Target, small peptidoglycan-associated lipoprotein from Bacillus: MKPYLILVLVLFLLSSCSSEEKPMIQTDGVNLIFFTDDAHFEKEISYYDAILELRKTYPTLVNKMKVITPNDLDRLEEQLHVDEFPALLITNGNTIIFSVEGAAPKEEIINPVVQLLSSN

Starting binder: SREERKEAAFEAYMDAKDNIFMAFLETREEIKKNSENPREDIEKLEDIKKAILKALEELYEEVEKAL

Co-folded model of the target and the binder:
Amino acid sequence: MKPYLILVLVLFLLSSCSSEEKPMIQTDGVNLIFFTDDAHFEKEISYYDAILELRKTYPTLVNKMKVITPNDLDRLEEQLHVDEFPALLITNGNTIIFSVEGAAPKEEIINPVVQLLSSN
Amino acid sequence: SREERKEAAFEAYMDAKDNIFMAFLETREEIKKNSENPREDIEKLEDIKKAILKALEELYEEVEKAL
Repeated sequence: MKPYLILVLVLFLLSSCSSEEKPMIQTDGVNLIFFTDDAHFEKEISYYDAILELRKTYPTLVNKMKVITPNDLDRLEEQLHVDEFPALLITNGNTIIFSVEGAAPKEEIINPVVQLLSSN
Repeated sequence: SREERKEAAFEAYMDAKDNIFMAFLETREEIKKNSENPREDIEKLEDIKKAILKALEELYEEVEKAL
């Protein structure tokens, strides 16, 4: 048996064991992330409207949007953090490049996102 | 491996949540446009979404324990 095959197998096993605590979400490239809480639908209506309006201009971004619920926070604590639900984030890789948290009018959600995405 | 199965289960759980949420938004818009009683129908939709999400979260927790 060739010794480098054993080495490759050992490195694969070590990689599999190195991050044991909690799964991570995939955040390669630019992602839209929505933090939603079923307890307060009324606070989220502006976000629903904003997401649907943004889908008209940025369909790929919205169609791959990731949805986080309070049940997920303990699992994702080291990767993503918000202080208040609802929230909408835009990330680029591991960097948060836009956030809005808590009750907000639809325009306070849409306008900064369009400005950010159209200036690039 | 066990770790690969746990990652796949989490990804499937996250994908299901994303799909449930988008289906909720699209259905909510359809109710607003077409329902004779939108307020009542949206409240029922919210209850259904809560129940489905709860069931998904419980299923994922049981799958994770079994892995």

No experiments stand behind these structures or binding outcomes; all are computed predictions.

## Design 1

The starting binder received E7Q+M22L+V63T. Its Met22, in helix 1, grazed target Arg55, Val62 and Met65, while its Glu7 and Val63 made no lasting contact. Predicted binding went up, and this design became the running best.

In a shifted pose, Gln7 hydrogen-bonded to the backbone of target Met24, Leu22 rested against target Asn63, and Thr63 stayed off the interface. Either new contact may have helped, but their effects were not separated.

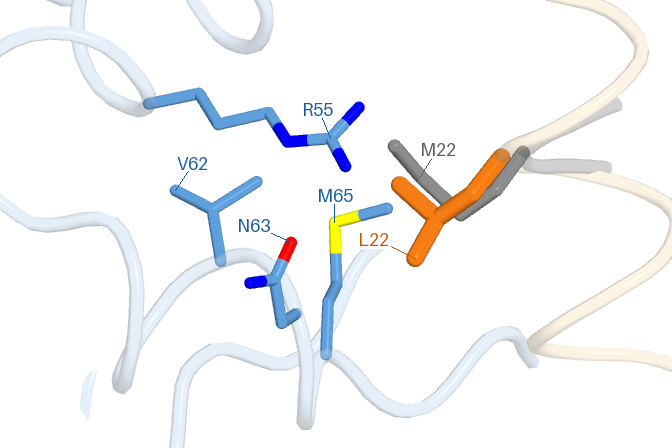
M22L, with the old side chain in gray, the new one in orange, and target Arg55, Val62, Asn63 and Met65 in blue. The close-ups each come from a single predicted structure, whose polar contacts are dashed; a bond that most other predictions lack is treated as absent in the text.

## Design 2

F10A+Y13R+E46L replaced Phe10, which lay against target Pro23 and Leu76; Tyr13, hydrogen-bonded to target Asp72; and Glu46 of helix 2, which touched target Phe41. The mutations were predicted to weaken binding greatly.

The pose moved. Leu46 still met target Phe41, but Ala10 lost contact and Arg13 approached target Arg75. Losing two aromatic rings while bringing positive charges together probably accounted for the drop.

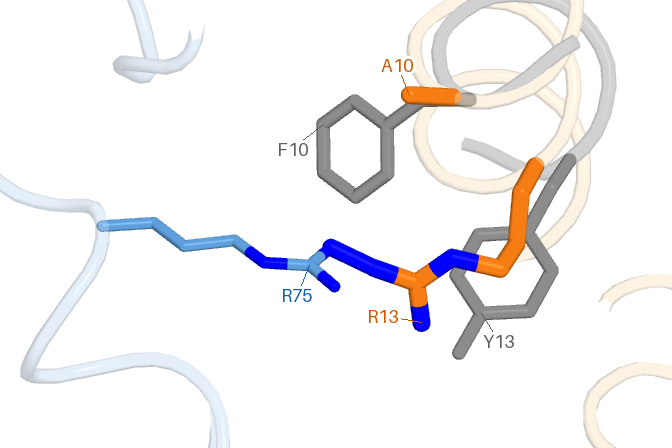
Y13R and F10A with target Arg75, the old binder superposed on the new pose.

## Design 3

L25N+E29M+K32S altered one face of helix 1. Leu25 had nestled among target Tyr48, Ile51 and Leu52, Glu29 had touched target Leu52 near Asp49, and Lys32 had paired with that aspartate. With these mutations, the modelled binder appeared to bind far less tightly.

No reliable pose emerged, so new contacts could not be assigned. Placing polar asparagine against a hydrophobic patch was a plausible cause.

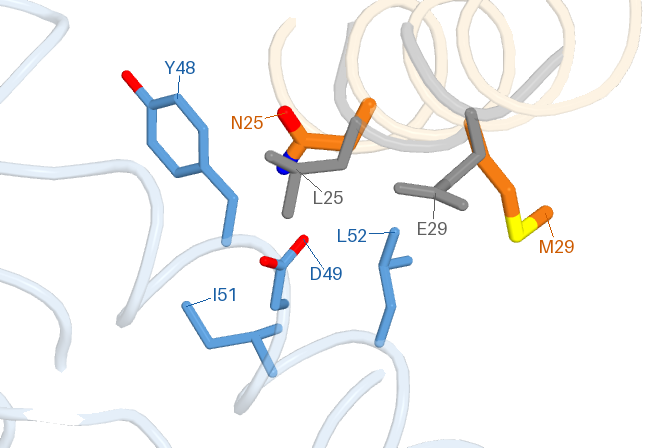
L25N and E29M superposed on the earlier pose, with target Tyr48, Asp49, Ile51 and Leu52.

## Design 4

E26K+R28Y+E29K changed Glu26, salt-bridged to target Arg55; Arg28, lying on target Tyr48; and Glu29, beside target Asp49 and Leu52. Predicted binding resembled that of the running best, which was retained.

Tyr28 spread across target Ile45, Tyr48 and Leu52 and hydrogen-bonded to target Asp49. Lys29 removed an acid-acid encounter, but Lys26 now faced the like charge of target Arg55. Gains and losses may have cancelled.

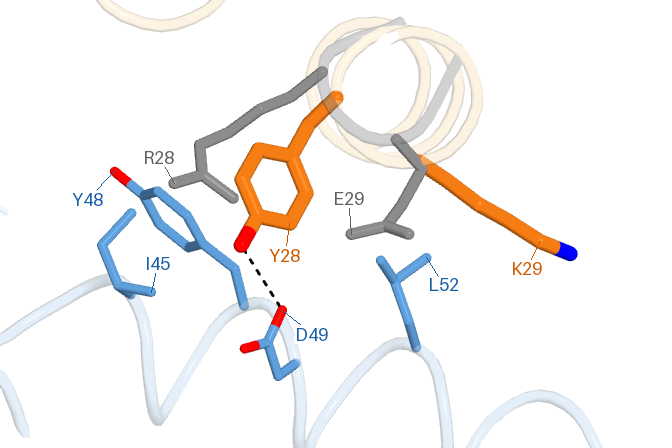
R28Y and E29K with target Ile45, Tyr48, Asp49 and Leu52.

## Design 5

Before D18N+F24L+L25Y, Asp18 touched target Lys66 and bonded to the target Val67 backbone, Phe24 met target Tyr48, and Leu25 occupied its hydrophobic patch. Versus the running best, the variant was predicted to bind much worse.

The binder shifted, with Asn18 bonding to the backbone of target Val62, Asn63 and Met65. Leu24 lost contact, and Tyr25 reached target Asp49 but not Ile51. The added hydrogen bonds apparently could not offset a poorer hydrophobic fit.

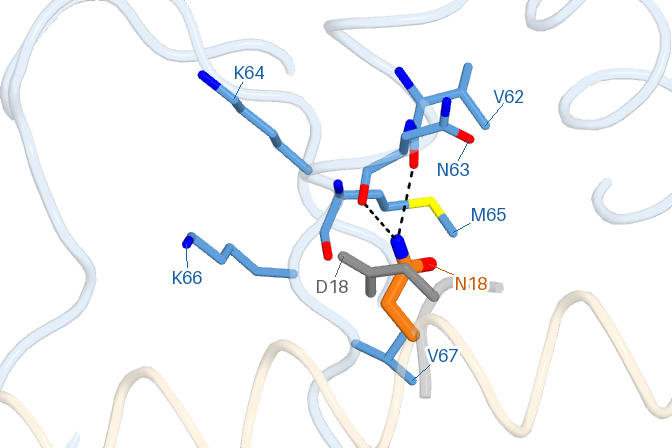
D18N with the target stretch from Val62 to Val67.

## Design 6

L22T+R28A+E46M replaced side chains that touched target Asn63, Tyr48 and Phe41, respectively. Computed binding was down.

Met46 lay against target Asp38 and Phe41, but Thr22 only brushed target Arg55 and Ala28 made no stable contact. Shortening the two helix 1 side chains probably cost more packing than methionine supplied.

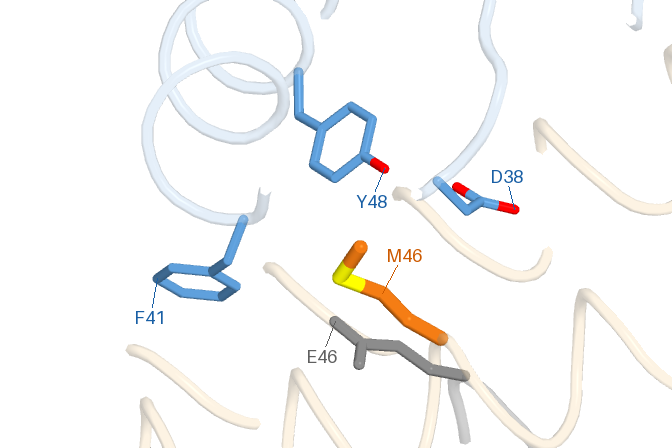
E46M with target Asp38, Phe41 and Tyr48.

## Design 7

Q7R+F10S+F21M changed Gln7, bonded to the target Met24 backbone; Phe10, against target Pro23 and Leu76; and Phe21, seated among target Phe34, Thr36, Tyr48, Met65 and Val67. The combination weakened predicted binding.

In an altered pose, Arg7 disengaged, Ser10 hydrogen-bonded to target Arg75, and Met21 kept only target Phe34, Met65 and Val67. As in design 2, removing the binder's Phe10 ring may have contributed.

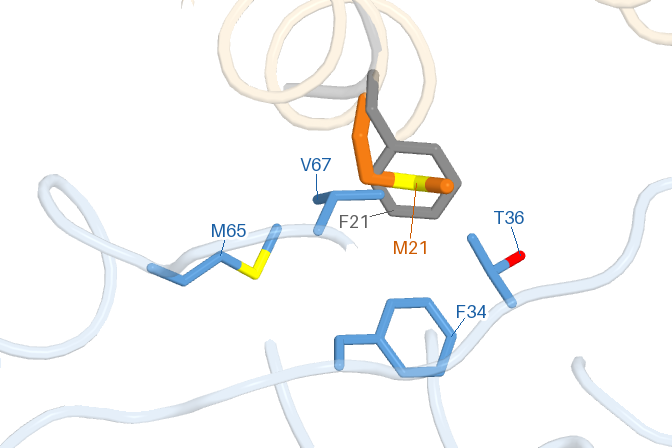
F21M with target Phe34, Thr36, Met65 and Val67, the old binder superposed on the new pose.

## Design 8

E11Q+F21V+D47K altered the binder's pocket-filling Phe21 along with Glu11 and Asp47, neither of which had a persistent contact. The modelled variant appeared to bind about as tightly as the running best and was not carried forward.

Val21 retained target Phe34 and Val67, Gln11 skimmed target Met24 and Gln26, and Lys47 remained free. The pocket seemed to tolerate a smaller hydrophobic residue.

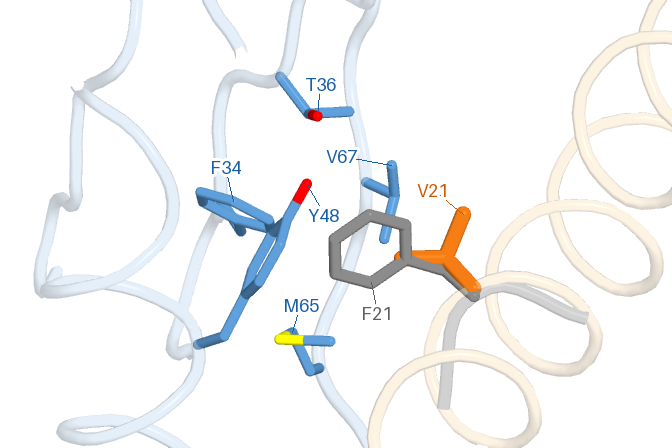
F21V with target Phe34, Thr36, Tyr48, Met65 and Val67.

## Design 9

A12L+D18A+E46R replaced Ala12, outside the interface; Asp18, contacting target Lys66 and Val67; and Glu46, against target Phe41. Predicted binding surpassed that of the running best, and all three mutations were carried forward.

Arg46 kept the contact with target Phe41 and added a salt bridge to target Asp38. Ala18 only grazed the target, Leu12 stayed clear, and binder Met14 settled against target Lys66. Arginine, with a long stem and a positive tip, plausibly suited the neighbouring ring and acid, although it was not tested alone.

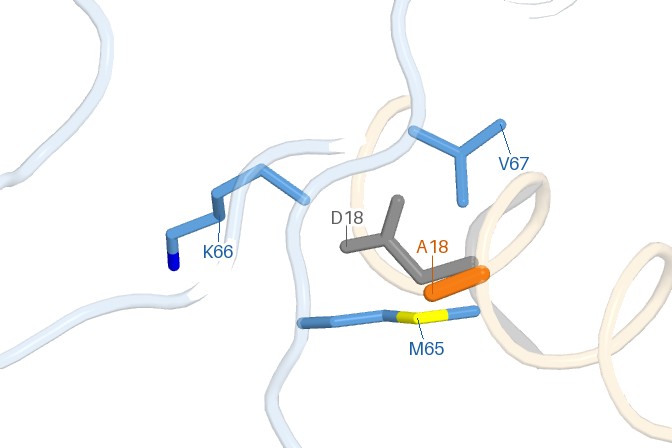
D18A with target Met65, Lys66 and Val67.

## Design 10

Q7D+R28Y+R46Y changed Gln7, engaged with target Pro23 and Met24; Arg28, on target Tyr48; and Arg46, paired with target Asp38. Versus the new running best, the variant was computed to bind worse.

Tyr28 again bonded to target Asp49, and Tyr46 traded the salt bridge for a hydrogen bond to the target Asp38 backbone. Asp7 lost contact, and binder Arg2 and Lys6 released target Glu20. Since design 4 had tolerated R28Y, the other two mutations were likelier causes.

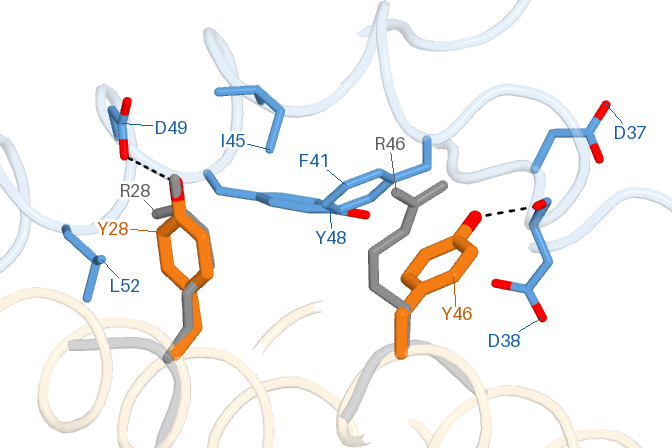
R28Y and R46Y with target Asp38, Phe41, Tyr48, Asp49 and Leu52, the old binder superposed on the new pose.

## Design 11

A18Y+F21W+Y60R enlarged Ala18, lightly touching target Met65 and Val67, and Phe21, in the adjoining pocket, and replaced Tyr60, which lay on target Arg75. The prediction was for reduced binding.

Trp21 kept the same pocket partners, and Tyr18 bonded to the backbone of target Val62 and Asn63, but binder Leu22 and Leu25 lost packing. The larger rings may have displaced these neighbours, and Arg60 probably repelled target Arg75.

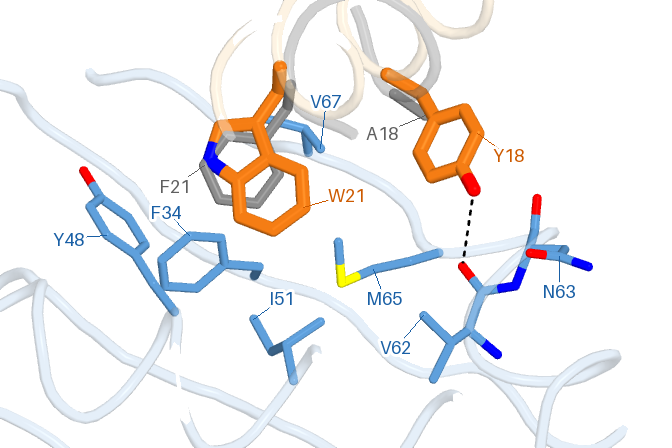
F21W and A18Y with target Phe34, Tyr48, Ile51, Val62, Asn63, Met65 and Val67.

## Design 12

Before E11A+M14F+E26Q, Glu11 brushed target Gln26, Met14 lay on target Lys66, and Glu26 paired with target Arg55. The mutations sharply weakened predicted binding.

Phe14 met target Ile68 and Asp72 instead, Gln26 lost the salt bridge, and Ala11 made no contact. Binder Lys17 also lost its hydrogen bond to target Thr69. Because design 4 had absorbed the loss of the same salt bridge, disruption by the rigid Phe14 ring was a reasonable suspect.

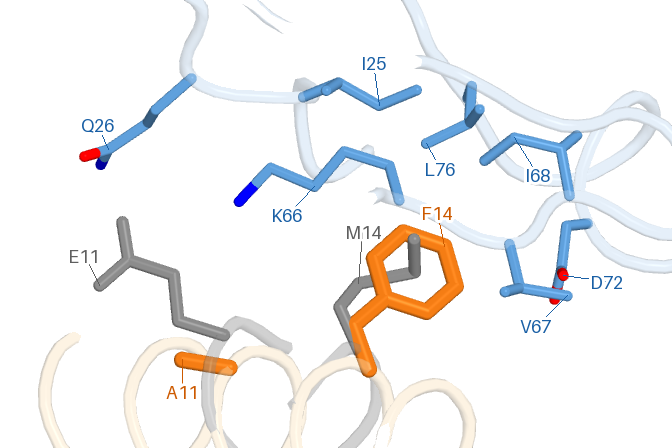
M14F and E11A with target Gln26, Lys66, Ile68 and Asp72.

## Design 13

E3L+E11P+E29L replaced Glu3 and Glu11, which skimmed target Glu21 and Gln26, and Glu29, on target Leu52 near Asp49. With these changes, the modelled binder appeared to bind less tightly.

Leu3 and Pro11 made no stable contacts, Leu29 scarcely reached target Leu52, and the salt bridges to target Glu20 disappeared. Proline lacks the amide hydrogen needed for helical hydrogen bonding and may have distorted helix 1.

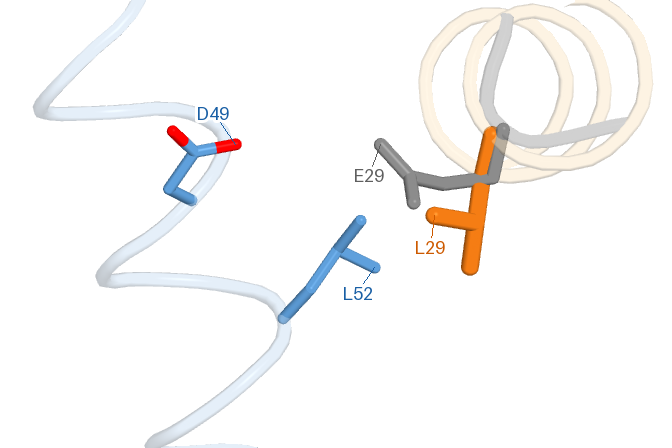
E29L with target Asp49 and Leu52.

## Design 14

E29D+R46D+Y60F changed Glu29, beside target Asp49 and Leu52; Arg46, on target Asp38 and Phe41; and Tyr60, against target Arg75. Predicted binding trailed that of the running best.

The new residues still touched target Leu52, Phe41 and Arg75, respectively, but neither Asp46 nor binder Lys50 formed a salt bridge with target Asp38. Reversing the charge near this acid was the likeliest cost.

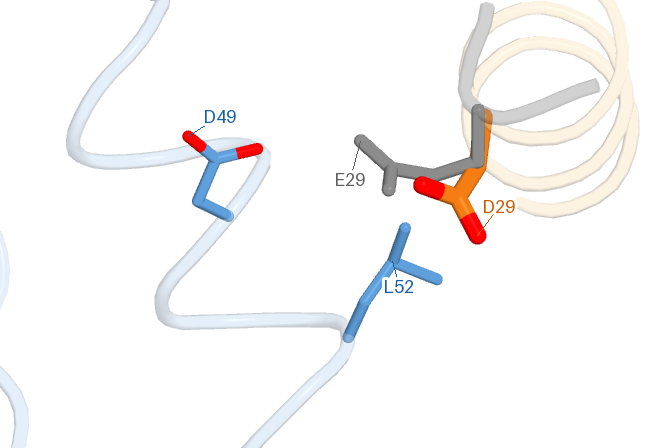
E29D with target Asp49 and Leu52.

## Design 15

L25I+K50L+E61N replaced Leu25, among target Tyr48, Ile51 and Leu52; Lys50, paired with target Asp38; and Glu61, hydrogen-bonded to target Asn71. The variant was predicted to bind about as well as the running best, which stayed in place.

Ile25 covered the same patch, Leu50 touched target Asp38 without a charge pair, and Asn61 grazed target Asn71, which gained a bond from binder Tyr13. Conserved hydrophobic packing and this substitute bond may have preserved the fit.

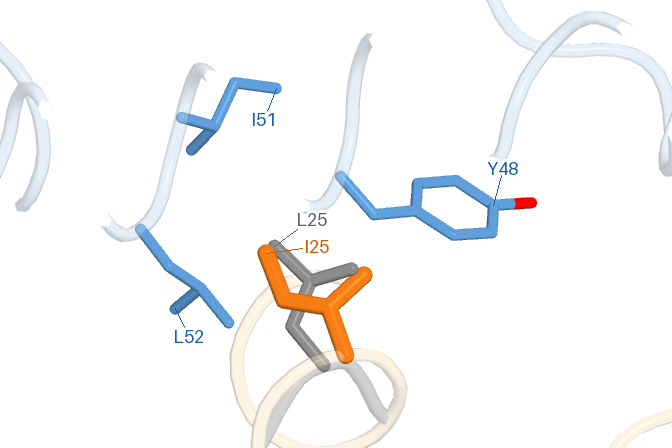
L25I with target Tyr48, Ile51 and Leu52.

## Design 16

A18D+R28Y+E29L changed Ala18, just reaching target Met65 and Val67; Arg28, on target Tyr48; and Glu29, beside target Asp49 and Leu52. Computed binding was essentially flat, and the mutations were not kept.

Asp18 regained target Lys66 and Val67, Tyr28 bonded to target Asp49, and Leu29 rested on target Leu52. The binder's N-terminal end lost contacts with target Glu20 and Pro23, possibly offsetting these gains.

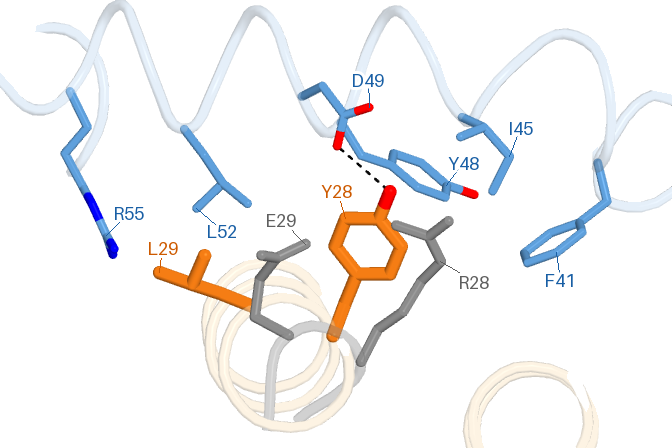
R28Y and E29L with target Tyr48, Asp49, Leu52 and nearby residues.

## Design 17

E3Q+K17M+E26A replaced Glu3, which skimmed target Glu21, and Lys17 and Glu26, salt-bridged to target Asp72 and Arg55. The lysine also hydrogen-bonded to target Thr69 and the target Val67 backbone. The mutations were predicted to weaken binding.

Met17 merely leaned on target Val67, Ala26 lost contact, and Gln3 remained peripheral. Binder Phe10 also lost part of its packing. Methionine's inability to reproduce the lysine's polar network probably contributed.

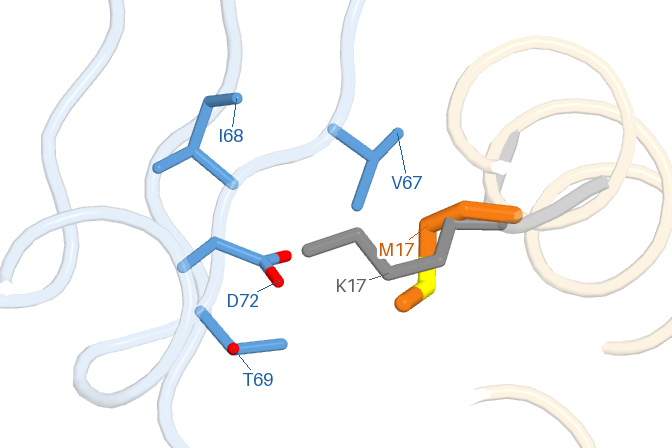
K17M with target Val67, Ile68, Thr69 and Asp72.

## Overall best and design guidance

The best binder by prediction was design 9, which carried E7Q+A12L+D18A+M22L+E46R+V63T relative to the start and had a confidently modelled interface.

Final binder: SREERKQAAFELYMDAKANIFLAFLETREEIKKNSENPREDIEKLRDIKKAILKALEELYEETEKAL

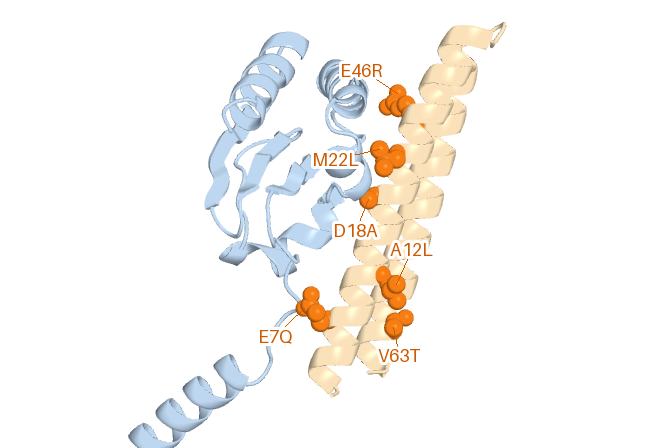
The final complex, with the target in pale blue, the binder in pale orange, and side chains differing from the start as orange spheres.

Because mutations always came in groups, preferences at single positions remained inferences. On helix 1, the predictions favored hydrophobic residues at positions 21 and 25, facing target Phe34, Tyr48, Ile51, Leu52, Met65 and Val67. Phenylalanine or valine served at 21 and leucine or isoleucine at 25, flanked by binder Leu22 and Phe24, with arginine or tyrosine at 28. They also favored Gln7 against the target Met24 backbone, aromatic residues at 10 and 13, flexible Met14 beside target Lys66, and Lys17 linking target Val67, Thr69 and Asp72. On helix 2, they favored Arg46 beside target Asp38 and Phe41, and Tyr60 against target Arg75.

The predictions disfavored designs that placed arginine near target Arg75, aspartate at binder position 46, asparagine or tyrosine at 25, bulky rings at 14 or 18, or proline within helix 1. Extra hydrogen bonds did not rescue designs that gave up hydrophobic packing around binder positions 10, 24 and 25.